# Designing a minibinder against a DUF559 protein

A tryptophan flanked by leucines, an isoleucine and an arginine marks the binding site on the target, a bacterial DUF559 domain-containing protein.

Target sequence: MIEGELAYPDLSWPELRVGLEYNGEIHLLDRRTYGTEMNRIRTFQDHGWDLNILVLDDLEDPALRWKWIQWLAEKLNRRSQRAG

The 94-residue starting binder: MDDDSSDVKKAFLEALRALAETGAQVRNPEKFAKLPGSDLEAAIEEYMAKYKIVRDILENEPLPDETRAVLKKEIKEVVKILIFLQILYELRKQ

A model of the two together, with the target as the first chain:
């Protein structure tokens, strides 16, 4: 029941419940918009999603880059094994 | 497959899967996959600059709601491309 009212994460694999969300955008400047986005993220997590939330530093810093890449790779692999 | 000496190979193979999975969600991933390493690094810099320009417009300009929505969609596409490019770049360094 999560898909009909909420936008999927920026990159998502719904059948695996894995998602990658980028949250370095201006919608975080507005208190009401921020609250709505946090509730959306919590709703996905409450429904069994593995969700990683990237900020600008994750895209700019080479040391942080490999960490989220490894996280995504591990989650996609692990979730595919469970689905099988 | 769970041998300690193969941990680097496991991480590499899992990243190949992540590349394929992100490529399925990016427009024309083959366009980027053909780039040599130096051009790939330049593409990452180019799309980072595009991201920052669009972000600055969204933060600083009074925009009609329809224009703001279009730019929000554009910035999400730029981010998807950046993610794909960065995975590809890191894999090629191996």
């Amino acid at each position: 029941m999560i898909e009909g009212e909420l936008a999927y994460p920026d990159l998502s694999w719904p059948e695996l419940r894995v998602g990658l969300e980028y949250n370095g955008e201006i919608h975080l400047l507005d208190r009401r918009t921020y609250g709505t986005e946090m509730n959306r993220i919590r709703t996905f997590q409450d429904h069994g999603w593995d969700l990683n939330i990237l900020v600008l530093d994750d895209l700019e810093d080479p040391a942080l880059r490999w960490k989220w890449i490894q996280w995504l790779a591990e989650k996609l692999n692990r979730r595919s094994q469970r689905a099988g | 497959m769970d041998d300690d000496s193969s941990d680097v190979k496991k991480a590499f193979l899992e990243a190949l899967r992540a590349l394929a999975e992100t490529g399925a969600q990016v427009r024309n991933p083959e366009k980027f996959a053909k780039l040599p390493g130096s051009d790939l690094e330049a593409a990452i810099e180019e799309y980072m600059a595009k991201y920052k320009i669009v972000r600055d417009i969204l933060e600083n300009e009074p925009l009609p709601d329809e224009t703001r929505a279009v730019l929000k969609k554009e910035i999400k596409e730029v981010v998807k491309i950046l993610i794909f490019l960065q995975i590809l770049y890191e894999l090629r360094k191996q």

That tryptophan, target W68, meets I83, Q86 and I87 on the binder's helix 4, while binder helices 1 and 3 cover neighbouring surfaces. All structures and outcomes here are computed, not measured. Each step is compared with the reference, the best design so far, and its mutations carry forward only if they improve on it. Mutations are always in the binder.

1. Is the A15R/I75K variant an improvement over the starting design? No, it is predicted to be on par. On helix 1, A15 only grazes target W66 and A73, whereas arginine hydrogen-bonds to target S80. On helix 4, the new lysine forms a salt bridge with target E25. The binder shifts position, and these added polar contacts bring no net gain.

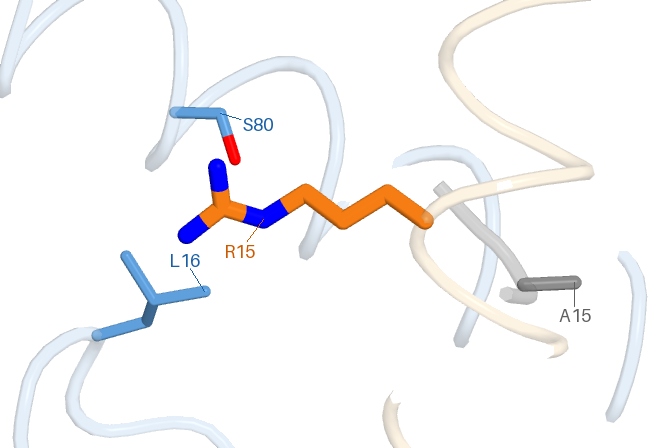
A15R near target L16 and S80, with the old binder laid onto the new pose, the old side chain gray, the new one orange and target residues blue. Each close-up shows one of several predicted models, with close polar atoms joined by dashes; the discussion ignores those that don't recur across predictions.

2. Compared with the reference, does D4F/Q86I improve binding? Yes, predicted binding improves, and this becomes the reference. Loop residue D4 has no lasting contact, but phenylalanine lies against target W66, Q70 and A73. At position 86, isoleucine gives up a hydrogen bond to the target's L59 backbone while still touching L59, R65 and W68. The binder shifts, bringing its V8 and F12 onto the target. Burying more nonpolar surface probably helps, though neither mutation is tested alone.

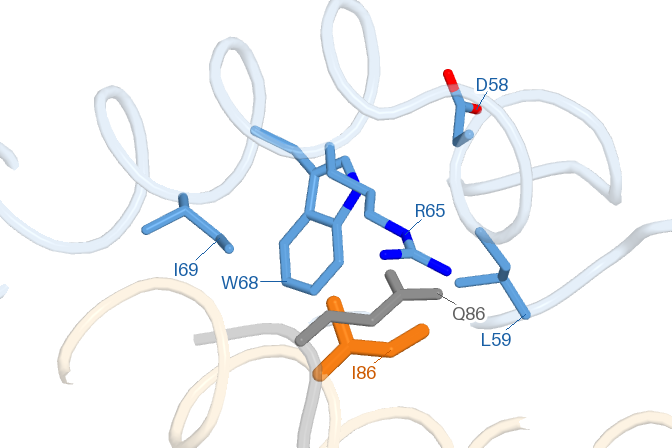
Q86I beside target L59, R65 and W68.

3. Does the binder bind better with L19I/E90D? No, it is predicted to bind worse. On helix 1, position 19 keeps target W13 but loses L11. On helix 4, position 90 keeps target I69 but loses its salt bridge to R65, plausibly because aspartate is one carbon shorter. Either loss could matter.

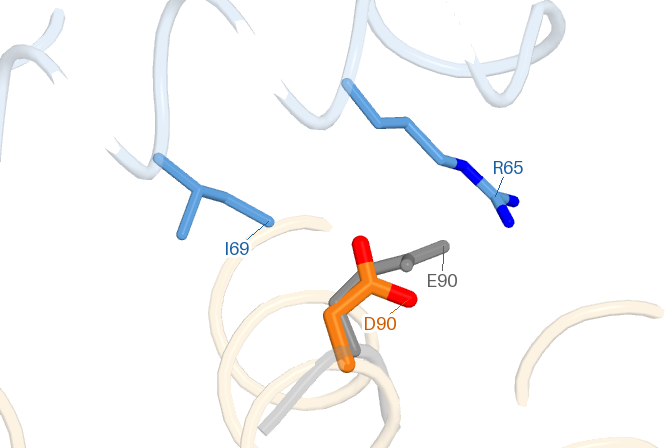
E90D with target R65 and I69.

4. Does R55M/V79I compromise recognition of the target? No, modelled recognition is essentially unaffected. On helix 3, methionine touches target E25, as arginine does, and adds L28. On helix 4, valine and isoleucine both rest on target Y22. The mutations seem tolerated but are not kept.

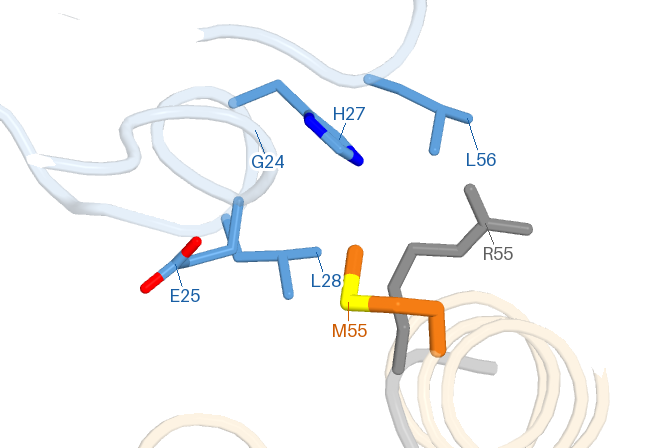
R55M near target E25, H27 and L28.

5. After F12Y/Q94E, how well does the binder bind? Less well, by prediction. F12 on helix 1 nestles among target I69, L72, A73 and L76, whereas tyrosine lies against E74 and N77, perhaps because its hydroxyl suits the nonpolar patch poorly. Binder F4 also loses target W66 and Q70. At the binder's C-terminus, glutamate makes fuller contact with target W66.

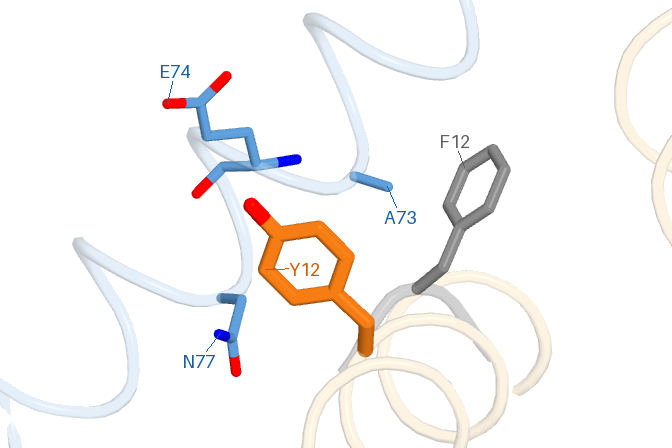
F12Y near target A73, E74 and N77, with the old binder laid onto the new pose.

6. Is K80H/I86W an improvement over the reference? No, the prediction is a large step backward. On helix 4, histidine hydrogen-bonds to the target's D10 backbone but loses L11. Tryptophan keeps only target R65, losing L59 and W68, which suggests it is too bulky for isoleucine's place. The salt bridge from binder K52 to target E60 also breaks.

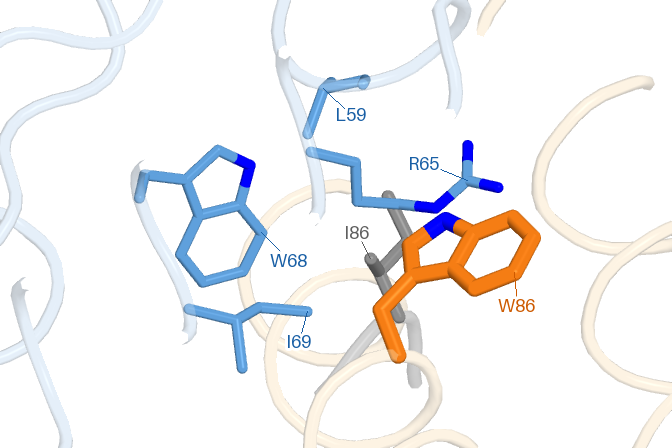
I86W beside target L59, R65 and W68.

7. Compared with the reference, does I81T/I83L improve binding? Yes, computed binding improves, and both mutations join the reference. Position 81 on helix 4 has no steady target contact before or after. Leucine at 83 keeps target W68 and adds L11. Its different branching may fit this hydrophobic spot better, although an indirect effect of I81T remains possible.

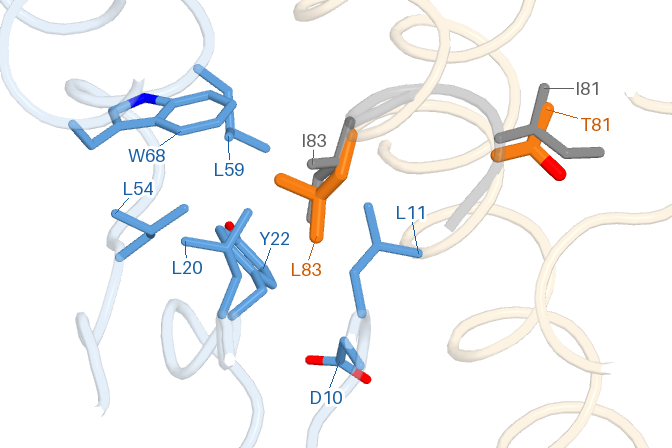
I83L and I81T with target L11, L20, Y22 and W68.

8. Does the binder bind better with F12M/A15R? No, it is expected to bind worse. Methionine retains target L72 and A73 but misses I69 and L76. Binder A15 now sits against target W13, with a backbone hydrogen bond, and arginine trades this for a hydrogen bond to target S80. That may explain why A15R seems harmless in step 1, where A15 has no such contact to lose.

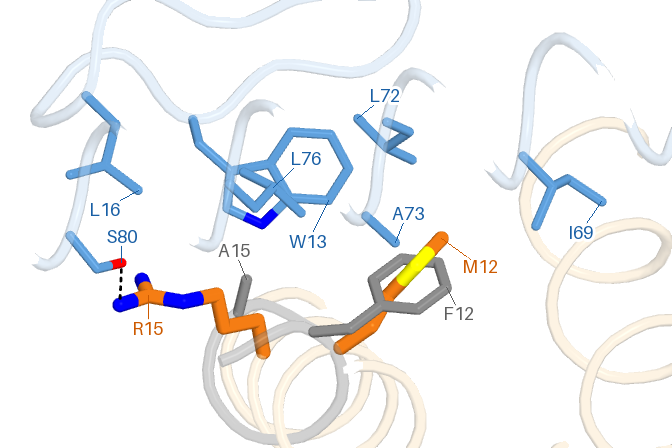
F12M and A15R near target W13, L72, L76 and S80.

9. Does A15S/M48R compromise recognition? Yes, predicted recognition suffers. Serine preserves alanine's contacts. On helix 3, M48 lies against target L59 and E60, while arginine forms a salt bridge with E60 but leaves L59 and approaches the target's positive R65. Repulsion and lost packing may outweigh the new bridge, and binder K76 also loses its bridge to target E21.

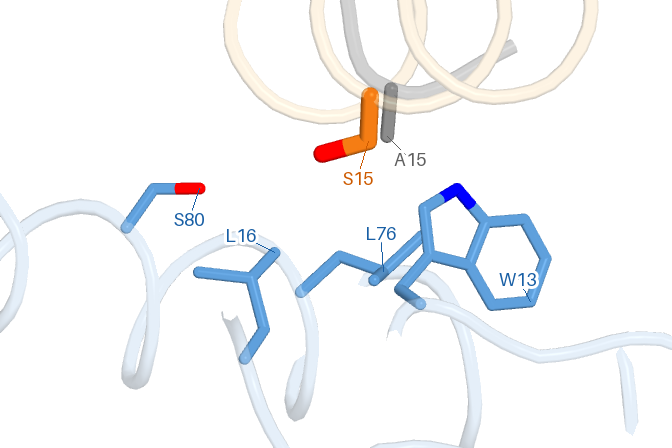
A15S beside target W13 and L76.

10. After Q25P/Y89K, how well does the binder bind? It is predicted to bind less well. Proline at loop position 25 touches target L11 but gives up the hydrogen bond to the target's S12 backbone. On helix 4, Y89 only brushes target R65, and lysine puts a like charge beside it. This may be why binder E90 loses its salt bridge there.

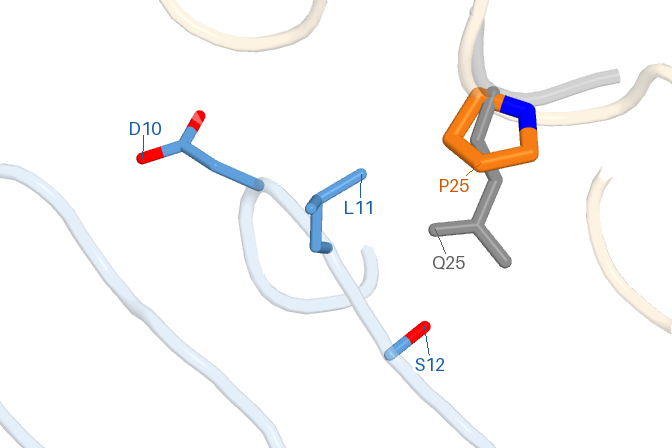
Q25P near target D10, L11 and S12.

11. Is A15L/L16M an improvement over the reference? No, it is a predicted step backward. Leucine at 15 meets target L72 and A73 instead of W13 and L76, and neighbouring position 16 loses its faint contact with target W13. Binder F4 and V8 both leave target A73, suggesting that helix 1 is displaced.

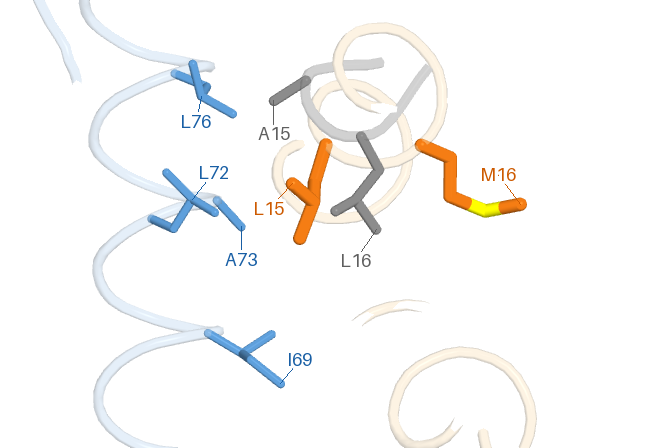
A15L and L16M near target L72, A73 and L76, with the old binder laid onto the new pose.

12. Compared with the reference, does L19I/L83F improve binding? No, modelled binding declines. Position 19 keeps target L11 and W13 this time. Phenylalanine at 83 keeps target L11 and W68 and adds D10, L20, Y22, L54 and L59, yet binder K76 loses its bridge to target E21. The ring may crowd the site, so touching more residues need not mean a better fit.

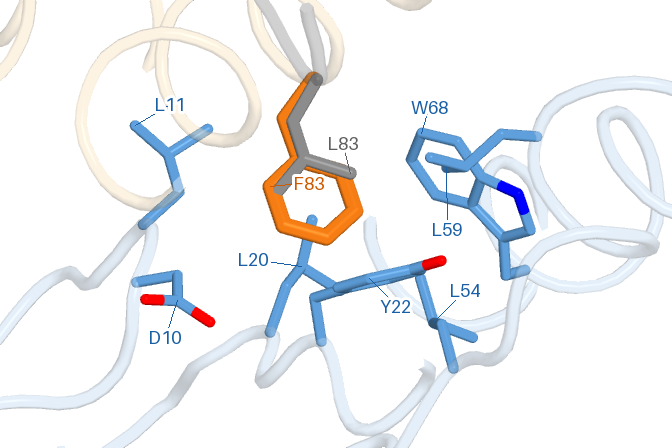
L83F among target L11, L20, Y22, L54 and W68.

13. Does the binder bind better with D7E/V79E? No, it is predicted to bind far worse. Position 7 on helix 1 loses only a glancing contact with target N77. V79 rests on target D10 and Y22, whereas glutamate keeps Y22 but brings negative charge near target E25. Repulsion is a likely cause, and the links from binder Y51 to target E25 and from binder K76 to target E21 also break.

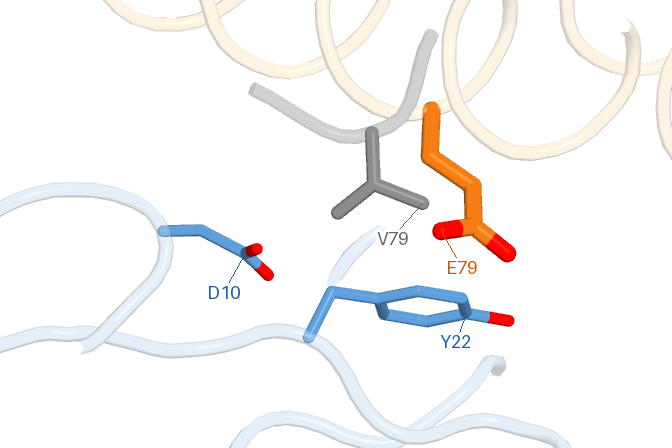
V79E beside target D10 and Y22.

14. Does D3L/F12L compromise recognition? No, computed recognition is about the same, and the reference stays. Loop position 3 makes no lasting contact either way. Leucine at 12 holds target L72 and A73 without I69 and L76, just as methionine does in step 8. This hints that A15R contributes to that earlier decline.

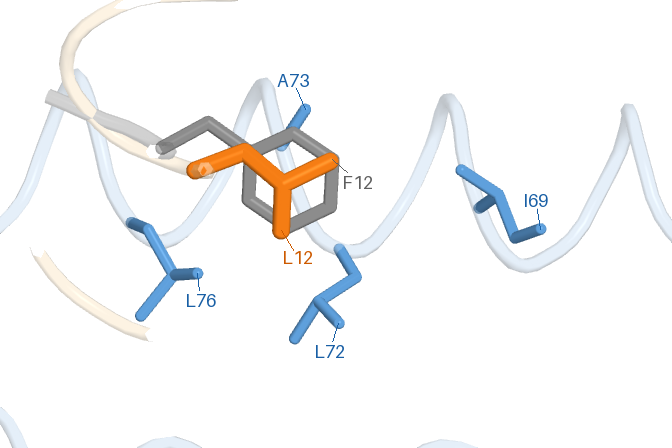
F12L with target I69, L72, A73 and L76.

15. After K76F/Q94L, how well does the binder bind? Much less well, by prediction. K76 on helix 4 forms salt bridges with target D10 and E21, while phenylalanine merely leans on D10. Binder E90 also loses target R65. The terminal leucine's closer contact with target W66 apparently cannot offset the lost charge pairs.

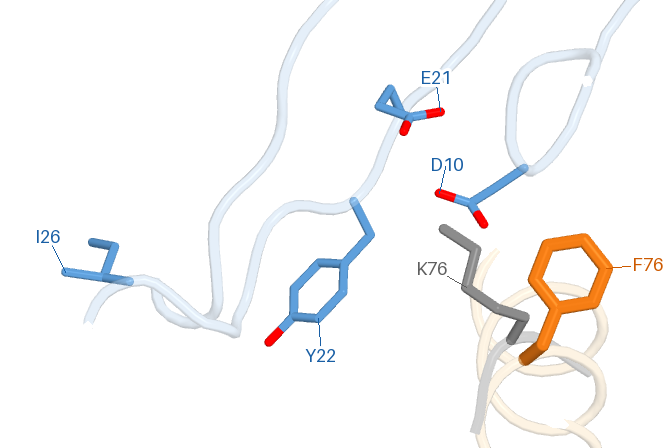
K76F near target D10, E21 and Y22.

16. Is L83Y/E90R an improvement over the reference? No, it is a large predicted setback. Tyrosine adds target L20, L54 and L59, placing a bulky ring and a hydroxyl among nonpolar side chains. Arginine at 90 touches target W66 and I69 but loses the salt bridge to R65. Crowding and charge reversal may both contribute.

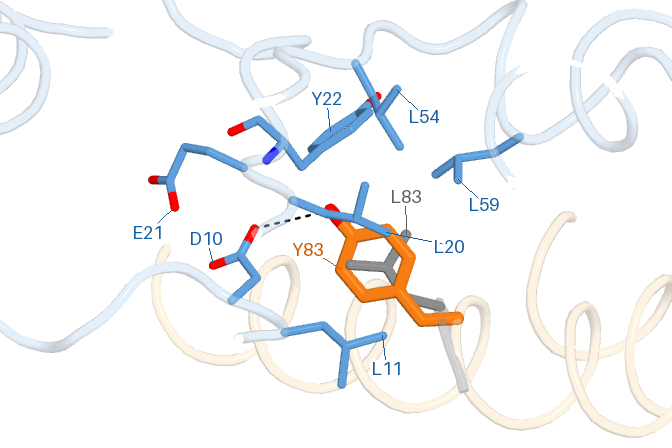
L83Y among target L11, L20, L54 and L59.

The best design overall carries D4F/I81T/I83L/Q86I, from steps 2 and 7. It is predicted to bind far better than the start, and its interface is modelled with confidence.

Final sequence: MDDFSSDVKKAFLEALRALAETGAQVRNPEKFAKLPGSDLEAAIEEYMAKYKIVRDILENEPLPDETRAVLKKEIKEVVKTLLFLIILYELRKQ

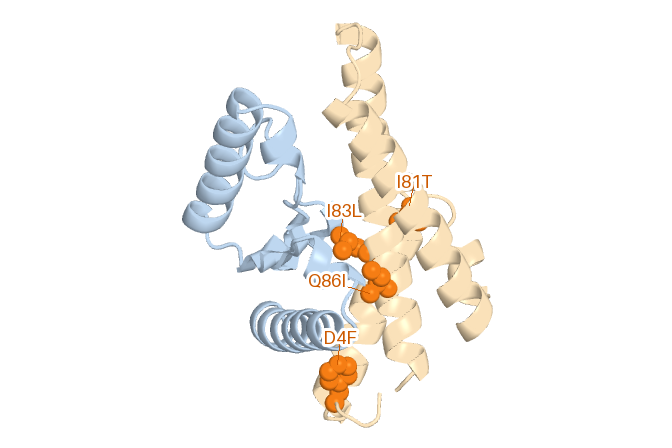
The final complex, with the target pale blue, the binder pale orange and side chains that differ from the start as orange spheres.

The predictions favor medium-sized aliphatic side chains around target W68, supplied by binder L83, I86 and I87. They also favor nonpolar cover along the target's W66 to L76 stretch, from binder F4, V8 and F12, with leucine apparently tolerated at 12. Small binder A15 and nearby L19 suit target W13, while on helix 3, M48 covers target L59 and binder Y51 hydrogen-bonds to target Y22 and E25.

Around this core, the favored design pairs opposite charges: binder K76 with target D10 and E21, binder K52 with target E60, and binder E90 with target R65. The predictions argue against breaking these pairs, and against aromatic rings at binder positions 83 or 86, tyrosine at 12, bulk at 15, an acid at 79 or positive charge near target R65. Because every step changes two residues, these preferences for single positions remain inferences.